Step-by-step mutation of a nanobody against the Spo0A C-terminal domain-containing protein

The target is the sporulation initiation factor Spo0A C-terminal domain-containing protein from Evtepia sp.

Target sequence: MGDRAEQMLRQWGVPPNYVGYAYLLDAADLFRQGVAPSPQLFETIAQRHGKRGFQVRKGMANVAKYLRTTAMGQAWRREQGRLLSHWDVIFLLWGAVGKGQP

Starting binder, a nanobody numbered sequentially from its first residue: QVQLVESVGGLVQPGDSLRLSCAASGPGLSRYSMAWFRQVPGKEREFVSHIAWFGVTLYADSVEGRFTISRDSAKRTVYLQMNTLAPEDTAAYYCAALGPRRYGMLDPDEYDSWGQGTLVTVSS

The two are predicted to dock like this:
Amino acid sequence: MGDRAEQMLRQWGVPPNYVGYAYLLDAADLFRQGVAPSPQLFETIAQRHGKRGFQVRKGMANVAKYLRTTAMGQAWRREQGRLLSHWDVIFLLWGAVGKGQP
Amino acid sequence: QVQLVESVGGLVQPGDSLRLSCAASGPGLSRYSMAWFRQVPGKEREFVSHIAWFGVTLYADSVEGRFTISRDSAKRTVYLQMNTLAPEDTAAYYCAALGPRRYGMLDPDEYDSWGQGTLVTVSS
Repeated sequence: MGDRAEQMLRQWGVPPNYVGYAYLLDAADLFRQGVAPSPQLFETIAQRHGKRGFQVRKGMANVAKYLRTTAMGQAWRREQGRLLSHWDVIFLLWGAVGKGQP
Repeated sequence: QVQLVESVGGLVQPGDSLRLSCAASGPGLSRYSMAWFRQVPGKEREFVSHIAWFGVTLYADSVEGRFTISRDSAKRTVYLQMNTLAPEDTAAYYCAALGPRRYGMLDPDEYDSWGQGTLVTVSS
């Protein structure tokens, strides 16, 4: 059900104990339901966890920060000329599970 | 700008394997993600598999575990290894390239370049 999103996170090597791991899987669930990426995403996910939106955003940003140290993040910096952000991670997941649905 | 040419497909029996290749050329190829789509007459193009320029692979549920996408940067070639083929895999298979600013990996309308397509027929 969330296997494509989890495949991506595993292939990227994101440690499952990062709180942002669970937040990104929640985002993928929303994307499969037709929700598009927007700042509202953070508050929507936060409700599931008893958190505030900025905590969810920070959790995802910590995943992106971790990914910058990996081969993926280094390739990103080389090919895109900028650091991988949490928005890049969010849009990549959306493209894998949600984008392209009418 | 990117040009794609698929290998010749084939006629095979159920349970057989077949390997498709896609030769790619053009400027900036290392920044492109690659994918395979397939199409049965009268239906829309269906996502099969994707390999991102940063190495991540994705598969349609219907082919996961049976098909493998890979990429040889030195030969500028993308492959689709198709195992355990069944009649429902019969389709025209297309190689496609997705630009670095596109995120719609499953959406054929997001892809910049397409091969000519190659027919794979699995008879029963």

The structures and outcomes below all come from computation, not measurement, and real binding may differ.

1. The complex formed by the target and the binder bearing Y103→H is predicted to be much looser than with the best design so far, which at this point is the starting design. Y103 lies in CDR3, where it hydrogen-bonds to the target's D88 and rests against F91 and L92. With H103 the model no longer places the binder reliably, so no new contacts can be read. A likely reason is that histidine, smaller and more polar than tyrosine, fills the space beside F91 and L92 less well. The starting design is kept.

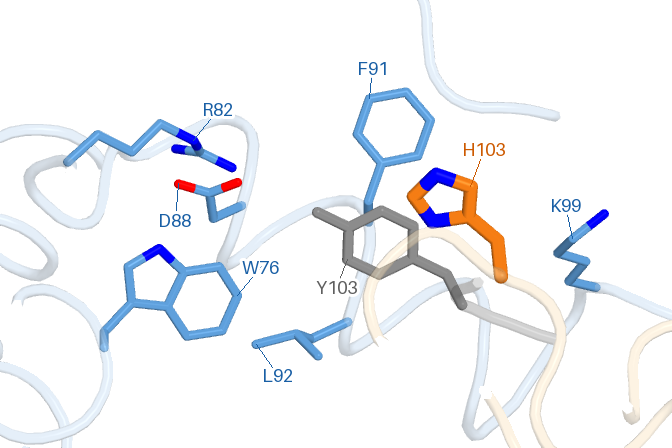
Close-up of Y103→H laid onto the earlier design's pose, with the old side chain in gray, the new one in orange and the target's residues, including D88, F91 and L92, in blue. In every panel, a dashed line is a polar contact in that particular model; some don't hold up in repeat predictions, and the text doesn't count them.

2. Binding of the binder after T57→V is predicted to be on par with that of the best design so far. T57, in CDR2, hydrogen-bonds to the target's Q11 through its backbone, and V57 makes the same bond. Because the backbone provides this contact, swapping a small polar side chain for a small hydrophobic one probably matters little. The mutation is not carried forward.

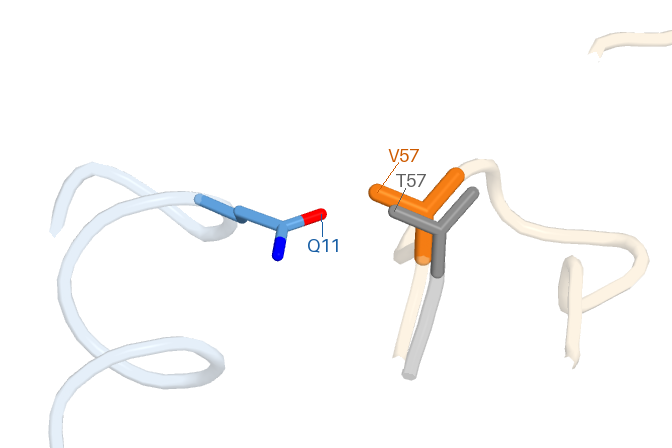
Close-up of T57→V beside the target's Q11.

3. For the M105→H variant, the interface with the target is predicted to bind much worse. M105 is a CDR3 residue whose side chain lies against L92, G95 and A96 of the target. Once histidine replaces it, the predicted placement of the binder becomes unreliable. The inference is one of polarity: L92 and A96 offer a hydrophobic surface, which suits methionine better than histidine. The starting design remains the best so far.

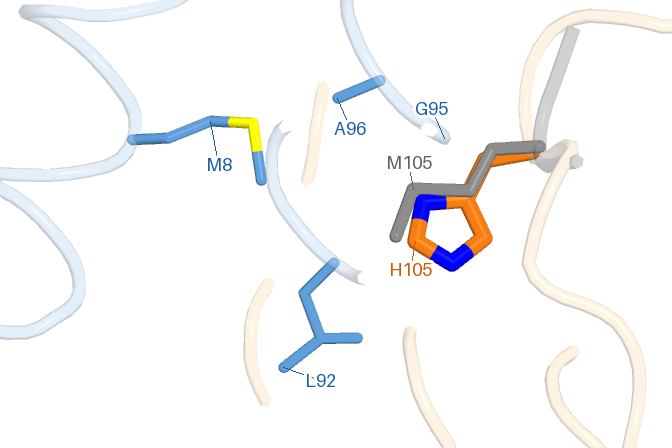
Close-up of M105→H near the target's M8, L92, G95 and A96.

4. The complex formed by the target and the binder bearing G104→L is predicted to be much looser than with the best design so far. G104, between Y103 and M105 in CDR3, has no side chain and only grazes the target's G95 and K99. With L104 there is again no dependable placement. Such slight contacts do not explain so large a loss; at most, one may suspect that a hydrophobic side chain is unwelcome here. G104 stays.

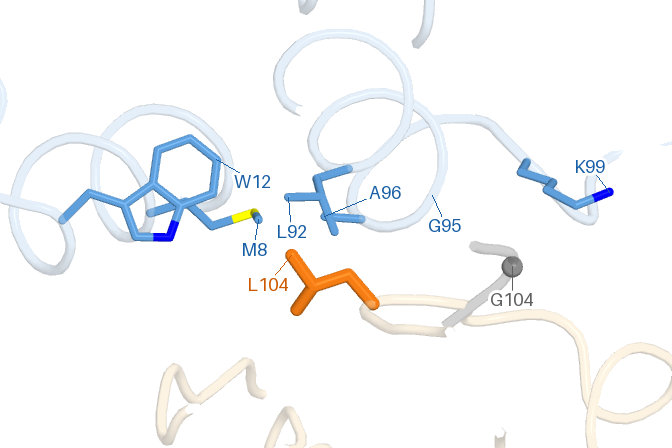
Close-up of G104→L laid onto the earlier design's pose, with the target's L92, G95, A96 and K99 among the residues drawn.

5. Binding of the binder after V56→H is predicted to be much worse than that of the best design so far. V56 sits in CDR2 and nestles against M8, Q11 and W12 of the target. The model finds no trustworthy arrangement for the H56 variant. Two of those three neighbors, M8 and W12, are largely hydrophobic, so the polarity of histidine is a plausible cause. V56 is retained.

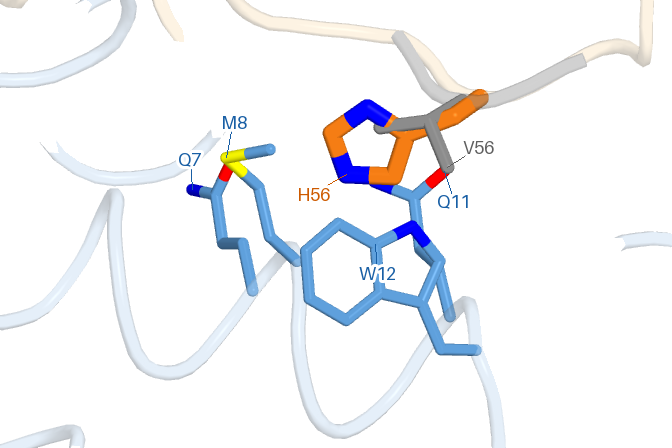
Close-up of V56→H laid onto the earlier design's pose, with the target's Q7, M8, Q11 and W12.

6. For the L58→E variant, the interface with the target is predicted to bind much worse. L58, also in CDR2, makes contact with the target's R4, M8 and A96. Glutamate might be expected to attract the positive charge of R4, yet the model cannot settle the binder with E58 in place. Presumably the cost of setting a negative charge beside M8 and A96 outweighs any such attraction. The starting design is still the best so far.

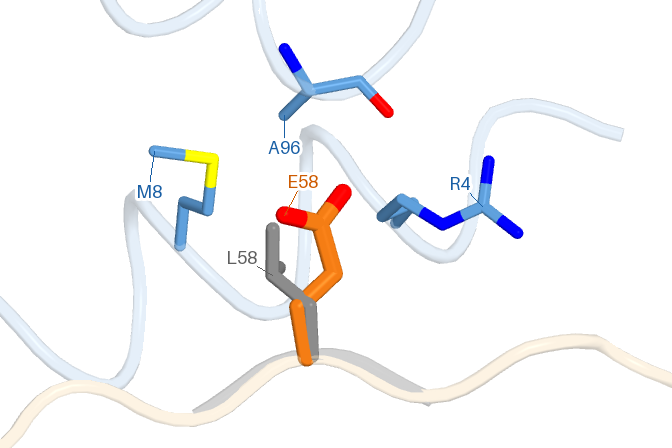
Close-up of L58→E laid onto the earlier design's pose, with the target's R4, M8 and A96.

7. The complex formed by the target and the binder bearing L106→T is predicted to be about as tight as with the best design so far. In CDR3, L106 leans on A96 of the target. T106, smaller and more polar, keeps only glancing contacts with R4, G95, A96, K99, G100 and Q101. Elsewhere, the binder's D61 gains a hydrogen bond to the backbone of the target's M1, which may offset the weaker contact. The mutation is set aside.

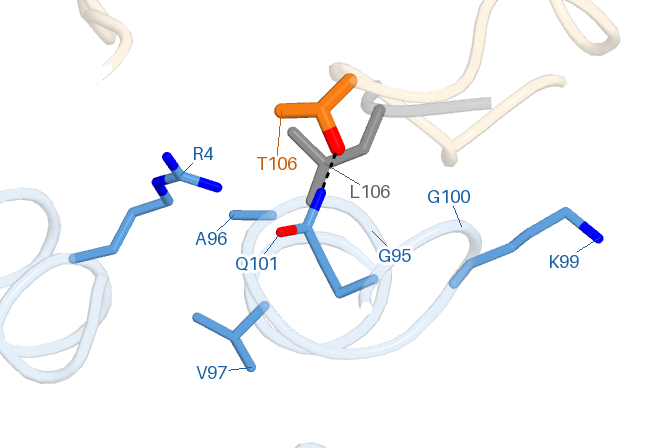
Close-up of L106→T near target residues including R4, A96, K99 and Q101.

8. Binding of the binder after T57→W is predicted to be on par with that of the best design so far. The backbone hydrogen bond from position 57 to the target's Q11 survives, and the large W57 side chain also lies against Q11. That added contact brings no predicted gain, perhaps because Q11 is a polar partner that gives a big aromatic ring little to bury against. T57 stays in place.

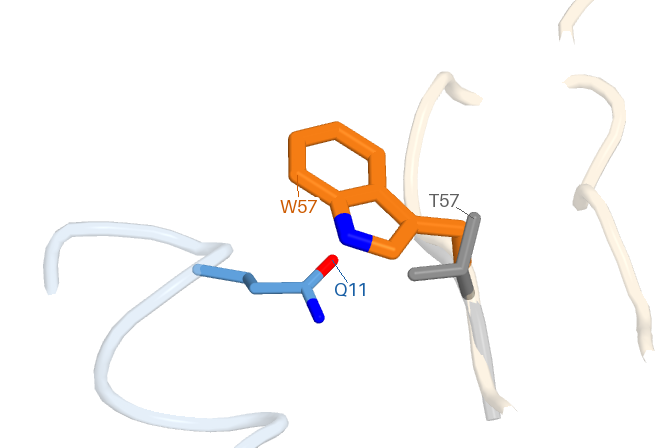
Close-up of T57→W beside the target's Q11.

9. For the V56→F variant, the interface with the target is predicted to bind better. F56 touches the same three target residues as V56 did: M8, Q11 and W12. The change has costs elsewhere, since the binder's L58 loses its contact with A96, E64 its hydrogen bond to Q7, and Y103 its hydrogen bond to D88. The likely compensation is that the larger aromatic side chain covers more of the hydrophobic surface of M8 and W12. This variant becomes the best design so far, and F56 is carried forward.

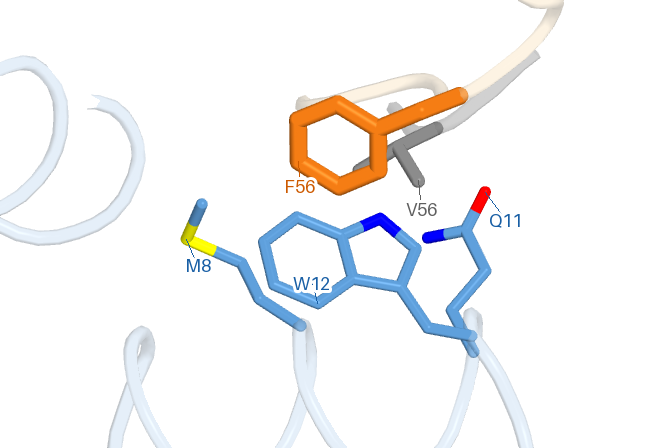
Close-up of V56→F with the target's M8, Q11 and W12.

10. The complex formed by the target and the binder bearing G104→Q, in the design that now carries F56, is predicted to be about as tight as with the best design so far. G104 only skims G95 and K99, whereas Q104 lies against the target's W94. The binder's L58 regains A96, D61 forms a salt bridge with R4 and Y103 recovers its hydrogen bond to D88, while D107 loses its contact with G100. These changes yield no predicted net benefit. Glutamine is about as large as leucine, so size alone probably does not account for the result with L104. G104 is kept.

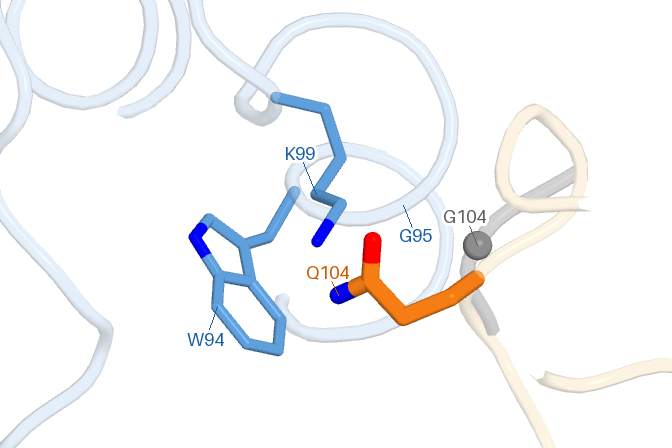
Close-up of G104→Q near the target's W94, G95 and K99.

11. Binding of the binder after W53→F is predicted to be better than that of the best design so far. W53, in CDR2, rests on A75, W76, E79 and Q80 of the target; F53 gives up A75 and keeps the other three. Elsewhere, the binder's D61 forms a salt bridge with R4 and Y103 hydrogen-bonds to both R82 and D88, though D107 loses G100. A reasonable inference is that the smaller aromatic ring still covers W76 while letting the rest of the interface settle. F53 joins F56 in the new best design so far.

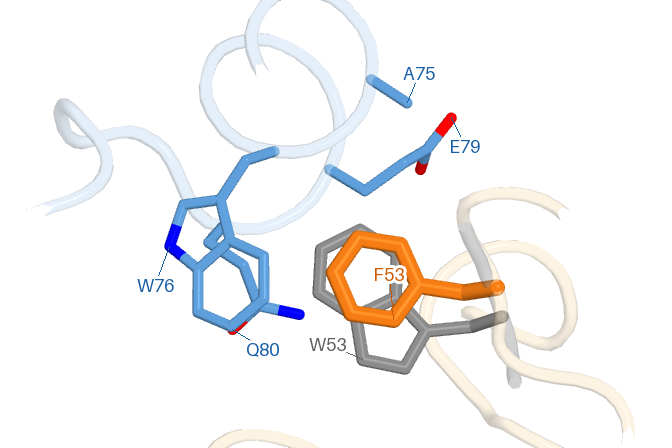
Close-up of W53→F with the target's A75, W76, E79 and Q80.

12. For the F54→N variant, the interface with the target is predicted to bind much worse. F54 is the CDR2 residue next to F53, and its ring meets W12, M72, W76 and L92 of the target, a strongly hydrophobic group. With N54 the model loses any firm placement of the binder. The probable reason is that a small polar amide cannot replace a phenyl ring among such neighbors. F54 stays.

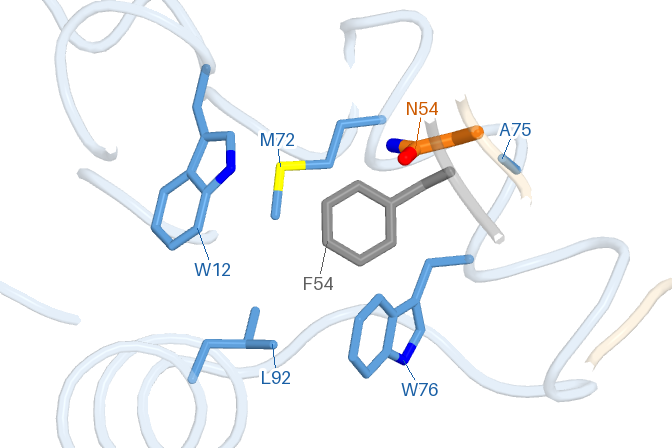
Close-up of F54→N laid onto the earlier design's pose, with the target's W12, M72, W76 and L92 among the residues drawn.

13. The complex formed by the target and the binder bearing R102→E is predicted to be much looser than with the best design so far. R102 precedes Y103 in CDR3 and has no lasting contact with the target, yet E102 leaves the binder without a reliable placement. The mutation reverses a charge, but the contacts do not show why that should matter so much. R102 is retained.

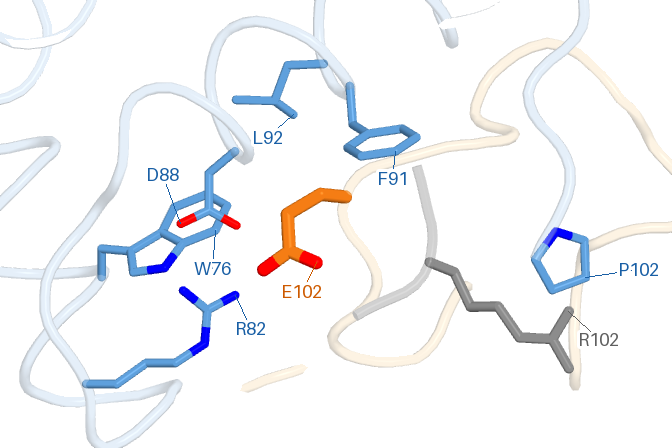
Close-up of R102→E laid onto the earlier design's pose, with target residues including R82, D88, F91 and L92.

14. Binding of the binder after F56→V, which restores the original residue while keeping F53, is predicted to be worse than that of the best design so far. V56 still reaches M8, Q11 and W12, and the binder's E110 gains a salt bridge with K99, but F54 no longer touches W12. The smaller side chain probably covers less of the hydrophobic surface here, and the new salt bridge does not make up for it. F56 remains.

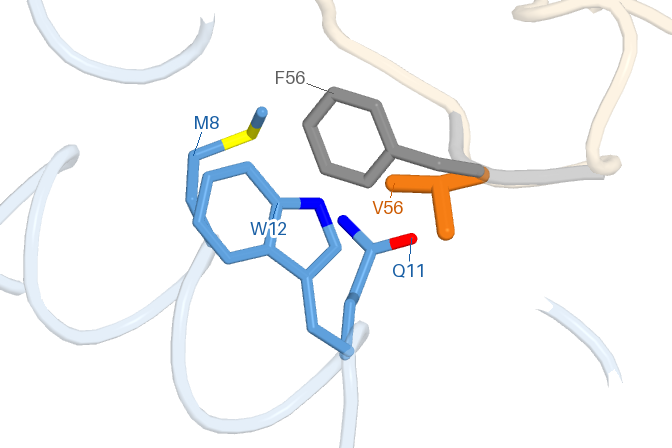
Close-up of F56→V with the target's M8, Q11 and W12.

15. For the E110→L variant, the interface with the target is predicted to bind no differently. E110, late in CDR3, makes only passing contact with G100, Q101 and P102 near the target's C-terminus, and L110 merely brushes P102. With so little contact before or after, a small effect is unsurprising. E110 is kept.

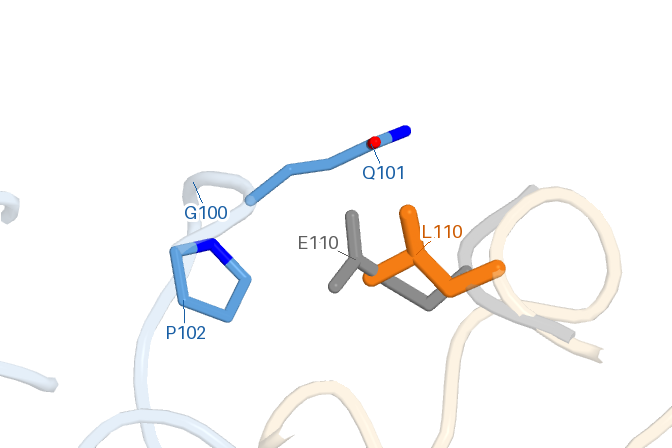
Close-up of E110→L near the target's G100, Q101 and P102.

16. The complex formed by the target and the binder bearing F53→L is predicted to be much looser than with the best design so far. F53 covers W76, E79 and Q80 of the target, and with L53 no dependable placement remains. Leucine is hydrophobic but not aromatic, which suggests that a ring is what this position needs beside W76. F53 stays.

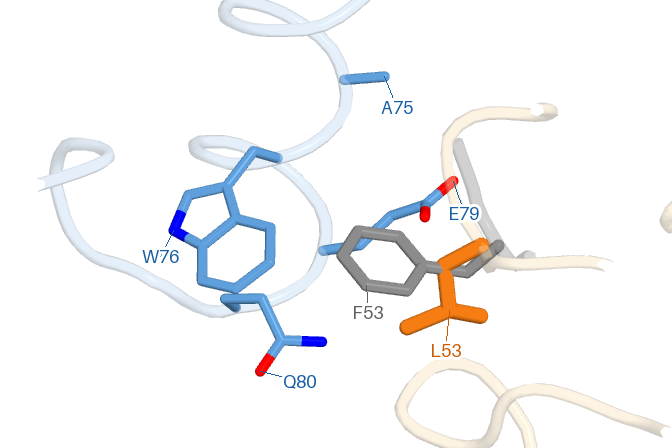
Close-up of F53→L with the target's A75, W76, E79 and Q80.

17. Binding of the binder after R31→L is predicted to be much worse than that of the best design so far. R31, in CDR1, lies against the target's E79, and L31 still does. What disappears is the positive charge facing an acidic residue, the most likely reason for the loss. The binder's Y103 also loses its hydrogen bond to R82. R31 is retained.

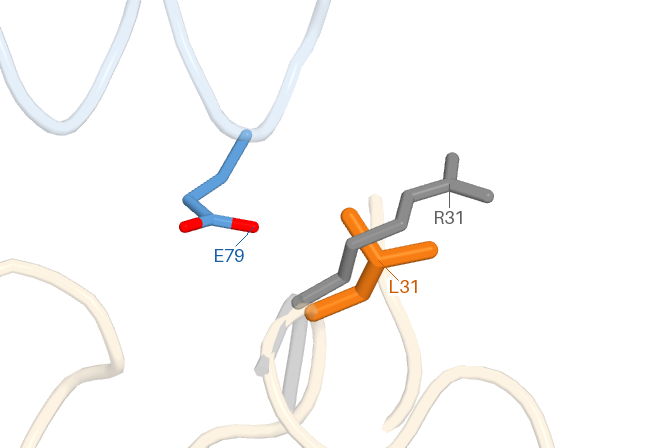
Close-up of R31→L beside the target's E79.

18. For the R101→H variant, the interface with the target is predicted to bind no differently. R101, in CDR3, only grazes Q80 of the target, and H101 lightly touches Q80 and R82. A side chain so loosely engaged probably has little to lose. R101 stays, and the best design so far is unchanged.

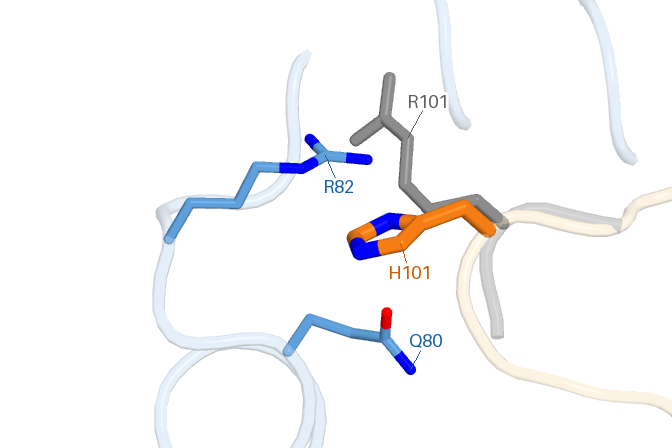
Close-up of R101→H near the target's Q80 and R82.

The overall best is therefore the starting nanobody with V56→F + W53→F, and it is predicted to bind far better than the starting design.

Final sequence: QVQLVESVGGLVQPGDSLRLSCAASGPGLSRYSMAWFRQVPGKEREFVSHIAFFGFTLYADSVEGRFTISRDSAKRTVYLQMNTLAPEDTAAYYCAALGPRRYGMLDPDEYDSWGQGTLVTVSS

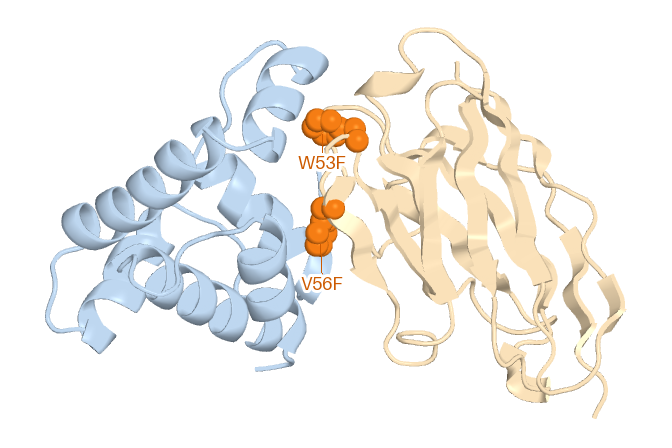
The whole final complex, with the target in pale blue, the binder in pale orange and the side chains that differ from the start as orange spheres.

What the predictions favor against this target is a hydrophobic, largely aromatic core with a few well-placed polar contacts around it. In CDR2, position 53 calls for an aromatic side chain over W76, with phenylalanine preferred to tryptophan and leucine strongly disfavored. Position 54 favors phenylalanine among W12, M72, W76 and L92, where asparagine fails badly. Position 56 favors phenylalanine over valine against M8 and W12, and histidine is to be avoided. Position 58 should keep leucine rather than glutamate, even with R4 nearby.

In CDR3, tyrosine at 103 combines contact with W76, F91 and L92 with hydrogen bonds to R82 and D88, and methionine at 105 suits L92 and A96; histidine is a poor substitute at either position. In CDR1, arginine at 31 appears to need its positive charge beside E79. Arginine at 102 is also best left alone rather than changed to glutamate, though the reason is unclear.

Other positions are more forgiving. Position 57 holds Q11 through its backbone and accepts threonine, valine or tryptophan. Threonine at 106, histidine at 101 and leucine at 110 each make little predicted difference. Position 104 tolerates glutamine but not leucine, although the two were tried in different versions of the binder. The broad advice is to keep polar or charged side chains out of the hydrophobic core, to preserve the positive charge facing E79, and not to expect extra contact alone to improve binding.